# Design review: an antibody Fv against a Prevotella HTH araC/xylS-type domain-containing protein

The target was an HTH araC/xylS-type domain-containing protein from an unclassified Prevotella.

Target sequence, possibly a single domain: MMTSTLQIQMDNARTFIHHNYQRMPSLHRLALLVGTNECTLKRCFKQSFGTTVFGYLFNLRMEMAVQLLCNTDEPVSTIGYHLGYEHQSHFCTAFKRKYGVSPSLFRDQQNKAVASA

Starting heavy (HC) and light (LC) variable domains, each numbered sequentially: VH: QVQLLQSGAELVRPGASVTLSCKASGYPFTMFNIHWVKQTPVRGLDWIGAFLLVLDTAASNQKVKGRAILTADKSSSTAYMELRSLTSEDSAVYYCTRLDEVDGDHVWGTGTTVTVSS VL: DVLMTQTPLSLPVSLGGQASISCRSSQSLLDAEGIEALEWYLQKPGQSPKLLIYKASNRASGVPDRFSGSGSGTDFTLKISRVETEDLGVYYCFQTFDYPYTFGGGTKLEIK

Backbone model:
């Protein structure tokens, strides 16, 4: 059972992730920033949100990737970099593993779908 | 706590259709994929496909294309699989699962048994 | 499609003994980040599959250290030391490198 203080701290951690997903601090530093320790952060974040901190971050980055691919003309390499991936190949691999297509093929498919509508 | 609650057992006739549900709770449903897996004693585990919530579309195994229709209702946090034109080979236990690409923090549904018999 | 070939189909062991299960993929599962997209599962009758190993060698939460995964590229091994009755069931390897995701054919671990 979580106290109201712990719930506020976990909500703050989630908000921090949404504002800082491009450059995340260590789990230790994030825990200190929200007023707790790393062990408590790991356990209580998963209890509050049903996923680990890094699981949340990964899925948030992939969601933002889809939005950027659909709504901008930025190169795939630039999108990967803006989402915190050091190498384009790491971004492309992660995206393809999650969605079954590369970022460039996804964008091409989206452009064809819009043109046909 | 994270749960994937699957609908109850189904007894259906050959040629019919059935829709299985998978209600998610305890995590941000629309941020994650939902995968479907078939289990039979003879063939073991087979991946059927995934519904990609962020993309609002399905990625299905070619072997079941046109017969297994994957959808989701975001407002009820429920994923669905419709199986069409059932045969005895479709008799199986069907699982939904949320896979975690980062930490192996997977969640499996309880399974739905489908029995196809005349 | 990535074909997953699992051997043996049946593996009788003595309690307290060791077991070794092999899984071979038809293509490399090593991704651009250096991650092996290979998982091992145990399924007992009437239960959902239970993740044992992910990324070829990482034990899932709550999995005892008598389970170990190894291998790379196309050849992977699950080893179980000091087999217990709770370890009996069917083991599957599973690749998450490319859609369609595919399972191995399974290995039934049973007592001699």

All structures and outcomes here were predicted by calculation on the modelled interface, and none was measured.

## Trial 1: HC D103Q

The HC D103Q swap in CDR-H3 was predicted to bind worse than the starting design, which remained the baseline. HC Asp103 had rested against target Thr52 and hydrogen-bonded to it, whereas glutamine lay against target Phe54. Next door, HC Val102 left target Phe54 and Phe58 for Arg97. The short aspartate probably helped hold the loop against that aromatic surface.

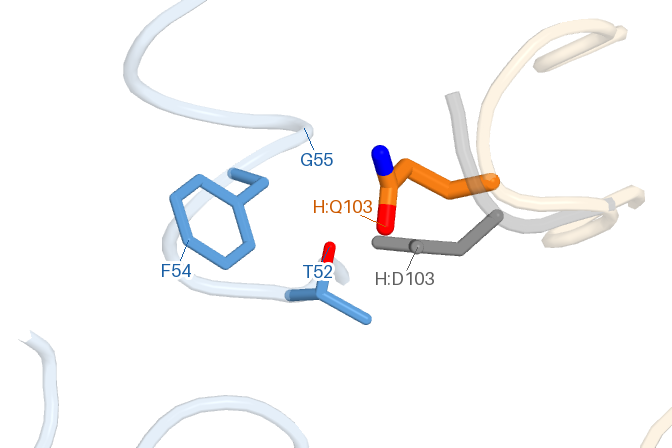
HC D103Q near target Thr52, Phe54 and Gly55, with the old side chain gray, the new one orange and target residues blue. In every panel, a dashed line is a polar contact in that particular model; the text counts only contacts that most of the models share.

## Trial 2: HC D100Y

The calculation strongly disfavored HC D100Y, also in CDR-H3. HC Asp100 had only grazed target Gly55, and the tyrosine variant could not be placed reliably on the target. With so little direct contact to lose, the cost may have come from fitting in the large ring.

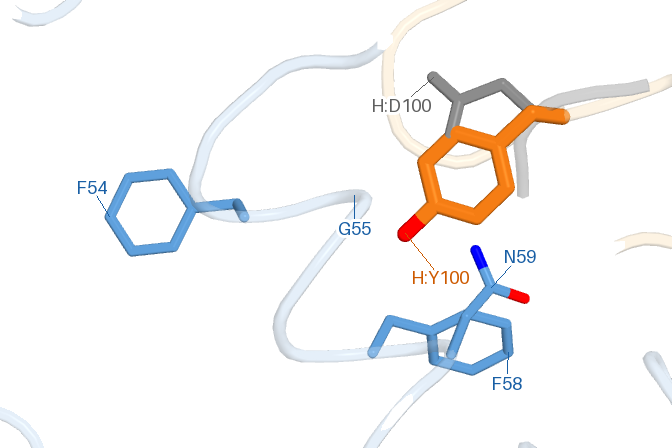
HC D100Y with target Phe54, Gly55, Phe58 and Asn59.

## Trial 3: HC L55F

HC L55F, in CDR-H2, made a much poorer predicted binder. HC Leu55 had nestled against a hydrophobic patch of target Val66, Tyr99 and Phe106. Phenylalanine kept the nonpolar character but left the binding geometry uncertain, perhaps because a rigid ring was too bulky there.

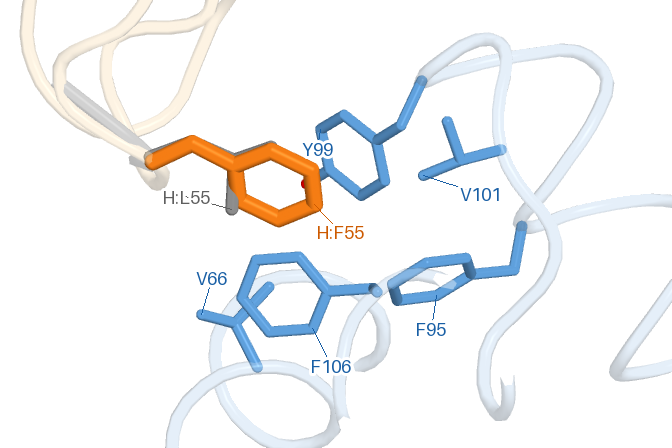
HC L55F among target residues including Val66, Tyr99 and Phe106.

## Trial 4: HC D100H

Predicted binding was about the same with HC D100H, and the swap was not kept. Where aspartate had brushed target Gly55, histidine hydrogen-bonded to target Thr51. HC Glu101 also gained a hydrogen bond to target Asn59, while HC Asp103 lost its packing against target Thr52. These changes may have offset each other, and the tolerance of histidine suggested that tyrosine's problem was more than lost charge.

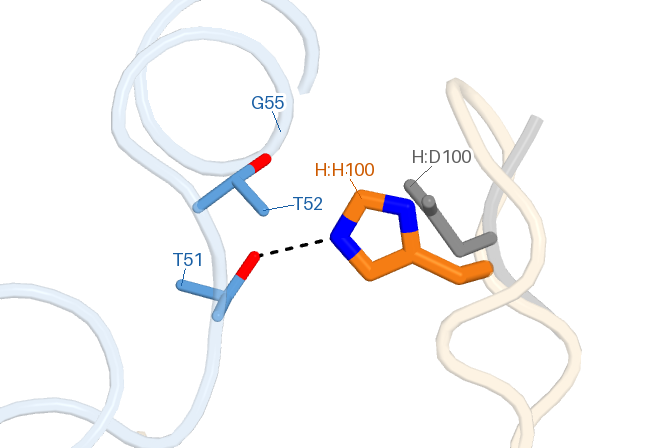
HC D100H beside target Thr51, Thr52 and Gly55.

## Trial 5: HC Y27E

HC Y27E, in CDR-H1, was expected to hurt binding greatly. HC Tyr27 had lain against target Gly50, and no dependable arrangement of the complex emerged with glutamate. Glycine leaves the backbone accessible to a flat ring, which a flexible, charged side chain would probably replace poorly.

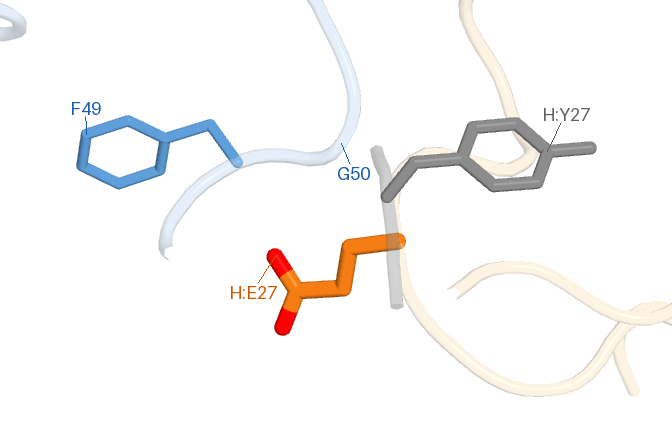
HC Y27E next to target Phe49 and Gly50.

## Trial 6: HC L52D

With HC L52D in CDR-H2, the design was predicted to bind far worse. HC Leu52 had pressed against target Tyr99, but the aspartate variant's position was too uncertain to assign contacts. Burying a carboxylate beside an aromatic ring likely cost both hydration and nonpolar contact.

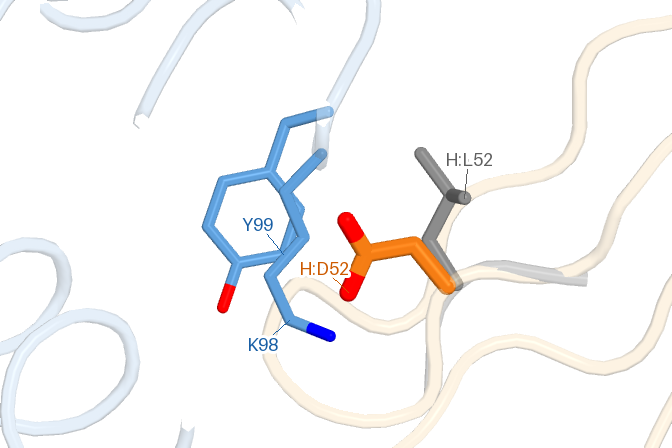
HC L52D, laid onto the baseline's pose, with target Lys98 and Tyr99.

## Trial 7: HC L55V

HC L55V gave a poorer predicted binder. Valine touched target Val66, Tyr99 and Phe106 just as leucine had, so the contacts did not explain the decline. Taken with the phenylalanine result, it suggested that this patch suited leucine's particular reach and shape.

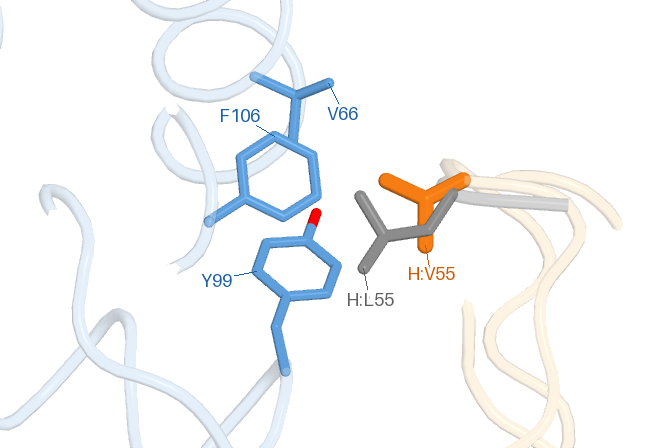
HC L55V against target Val66, Tyr99 and Phe106.

## Trial 8: HC V54I

The calculation was roughly indifferent to HC V54I in CDR-H2, so valine stayed. Isoleucine kept valine's contacts with target Glu63 and Tyr99 but lost Val66. Contacts also shifted around target Lys98, where HC Met31 gained a backbone hydrogen bond and LC Tyr99 lost one. The extra carbon seemed to offer no net benefit.

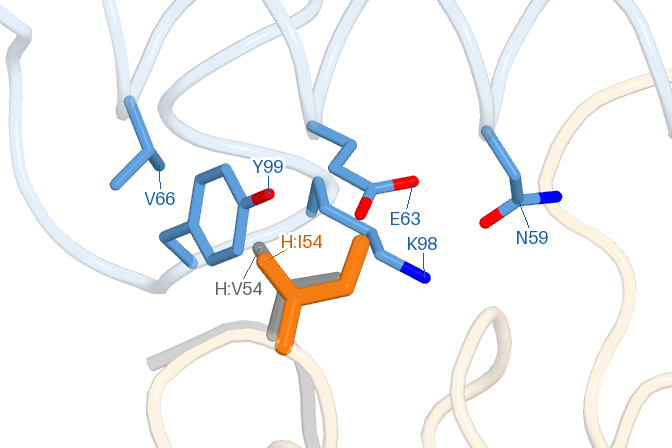
HC V54I with target residues including Glu63, Val66 and Tyr99.

## Trial 9: HC Y27D

HC Y27D was heavily disfavored by the calculation. The ring that had covered target Gly50 was gone, and the model again found no trustworthy placement. The similar results for both acids suggested a need for tyrosine's bulk, an intolerance of negative charge, or both.

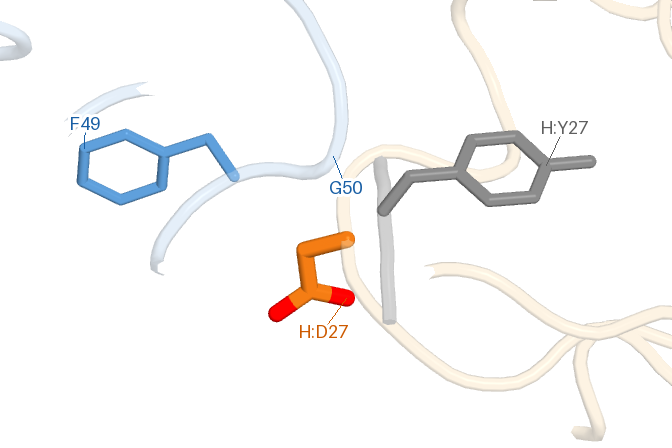
HC Y27D beside target Phe49 and Gly50.

## Trial 10: LC E33M

LC E33M, in CDR-L1, was predicted to bind better and became the baseline. Glutamate had leaned on target His90, and methionine kept that contact while also reaching target Thr93. Elsewhere, HC Asp105 settled against target Lys46 and Thr52. A flexible, nonpolar side chain probably covered this helix face without the cost of partly burying a charge.

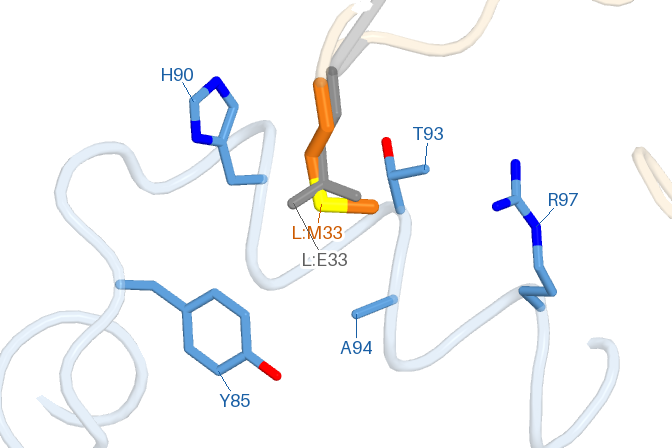
LC E33M near target residues including His90, Thr93 and Ala94.

## Trial 11: HC V102K

On the new baseline, HC V102K in CDR-H3 produced a far poorer predicted binder. HC Val102 had sat against target Phe54, Gly55 and Phe58, while the lysine variant had no reliable binding geometry. A long, charged side chain was presumably a poor match for this aromatic patch.

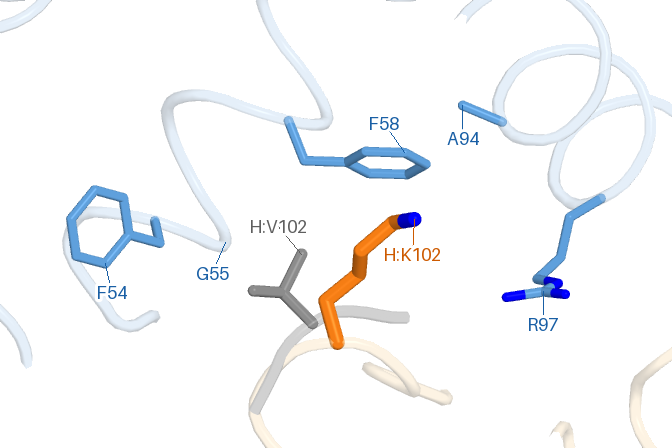
HC V102K, laid onto the baseline's pose, near target Phe54, Gly55 and Phe58.

## Trial 12: HC F32L

The CDR-H1 swap HC F32L was predicted to bind much worse. Phenylalanine had spanned target Thr51 and Asn59, but leucine reached only Asn59. A salt bridge from HC Glu101 to target Lys98, seen at the start but absent from this baseline, returned without making up the difference. The ring's broad face appeared to matter beyond simple hydrophobicity.

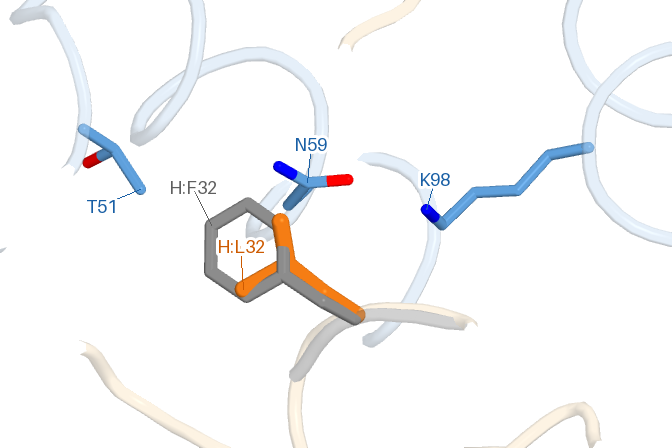
HC F32L with target Thr51, Asn59 and Lys98.

## Trial 13: HC D105N

HC D105N, in CDR-H3, was expected to hurt. Aspartate had formed a salt bridge with target Lys46 and touched target Thr52. Asparagine stayed against Lys46 but offered only a neutral hydrogen bond, and it lost Thr52. Because these side chains are nearly the same size, the missing charge was the likely cause, despite polar contacts gained elsewhere.

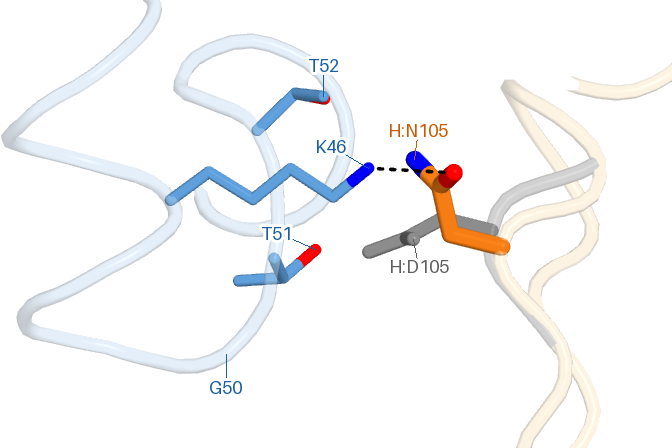
HC D105N near target Lys46, Gly50, Thr51 and Thr52.

## Trial 14: HC R98Y

The calculation disfavored HC R98Y, at the base of CDR-H3. Arginine had hydrogen-bonded to the backbone of target Gly50, whereas tyrosine merely skimmed target Asn59. HC Tyr27 also came away from target Gly50, and HC Asp105 from target Thr52. Arginine may therefore have helped position its neighbors along this target loop.

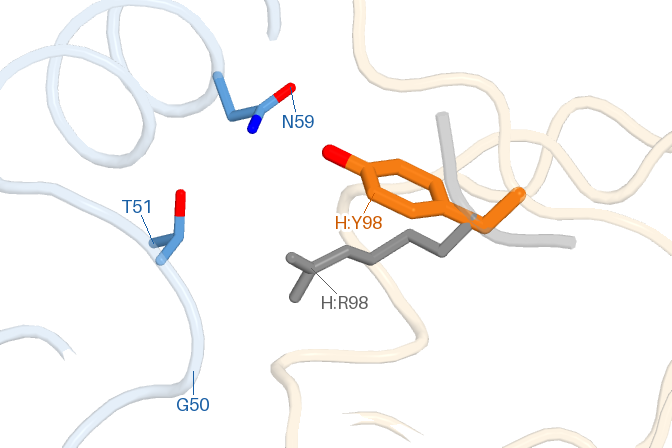
HC R98Y with target Gly50, Thr51 and Asn59.

## Trial 15: LC Y99M

LC Y99M, in CDR-L3, was a better predicted binder and joined LC E33M in the baseline. Tyrosine had touched target Gly100 and hydrogen-bonded to the backbone of target Lys98. Methionine kept only the Gly100 contact, so the contacts did not account for the gain. Its flexibility may have allowed an easier fit.

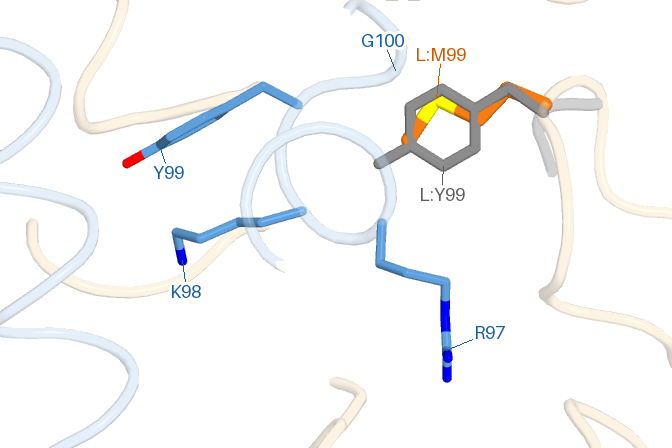
LC Y99M beside target Arg97, Lys98, Tyr99 and Gly100.

## Trial 16: LC Y101W

LC Y101W, also in CDR-L3, left predicted binding essentially unchanged and was not carried forward. Tyrosine's hydrogen bond to the backbone of target Arg97 gave way to a glancing contact between tryptophan and that residue. Either the bond contributed little or the larger ring compensated in some other way.

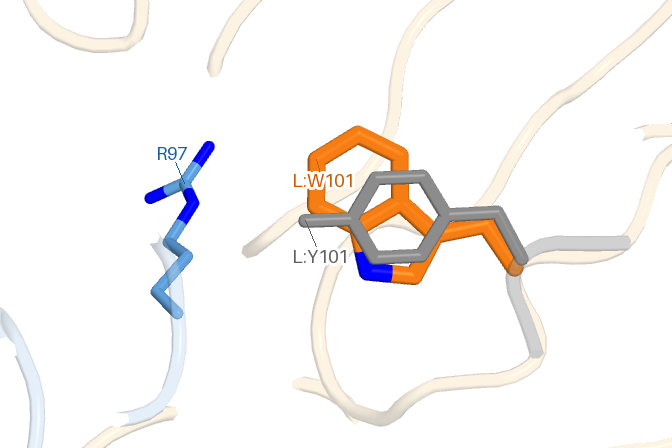
LC Y101W next to target Arg97.

## Trial 17: HC V54I

HC V54I, repeated with both LC methionines present, was again neutral in the calculation, and valine was retained. As before, isoleucine kept target Glu63 and Tyr99 and lost Val66, while HC Asn33 gained packing against target Lys98. The position seemed to accept either branched side chain.

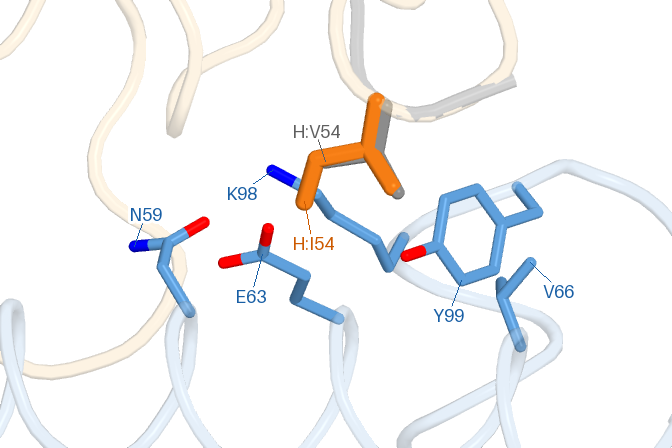
HC V54I among target Asn59, Glu63, Val66, Lys98 and Tyr99.

## The final design and what the predictions favored

The best design combined LC E33M and LC Y99M with an unchanged HC. It was predicted to bind far better than the start, and its interface was modelled with confidence.

Final sequences: VH: QVQLLQSGAELVRPGASVTLSCKASGYPFTMFNIHWVKQTPVRGLDWIGAFLLVLDTAASNQKVKGRAILTADKSSSTAYMELRSLTSEDSAVYYCTRLDEVDGDHVWGTGTTVTVSS VL: DVLMTQTPLSLPVSLGGQASISCRSSQSLLDAMGIEALEWYLQKPGQSPKLLIYKASNRASGVPDRFSGSGSGTDFTLKISRVETEDLGVYYCFQTFDMPYTFGGGTKLEIK

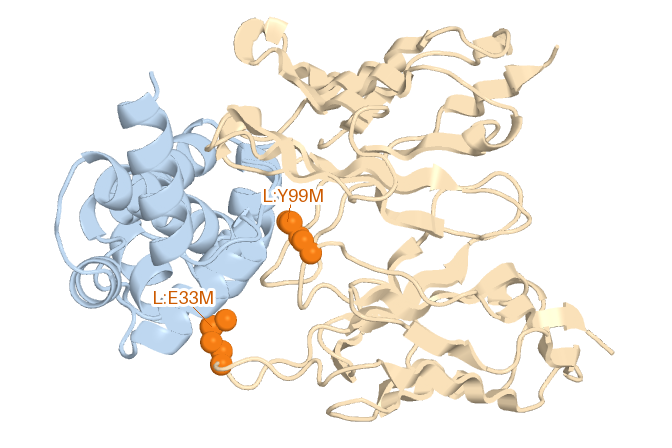
The final complex, with the target pale blue, the binder pale orange and side chains that differ from the start as orange spheres.

The predictions favored closely fitted nonpolar side chains on the target's hydrophobic patches. HC Leu52, Leu55 and either valine or isoleucine at HC 54 covered the patch around target Tyr99, while HC Val102 met target Phe54 and Phe58. Aromatic rings were preferred at HC Tyr27 and Phe32, over target Gly50 and Thr51.

Along that same target loop, the calculation favored specific polar partners: HC Arg98 for the Gly50 backbone, HC Asp103 for Thr52, and negatively charged HC Asp105 for nearby target Lys46. On the LC, methionine was preferred at position 33, against target His90, Thr93 and Ala94, and at position 99, against target Gly100. Salt bridges from LC Asp31 to target Arg97 and from LC Asp98 to target Lys96 were present in the final model but were never tested.

Histidine at HC 100 and tryptophan at LC 101 were tolerated without predicted gain. The changes to avoid, by these predictions, were acids at HC 27, aspartate at HC 52, lysine at HC 102, tyrosine at HC 100, leucine at HC 32, a larger or smaller residue at HC 55, and swaps that gave up the polar contacts of HC 98, 103 or 105.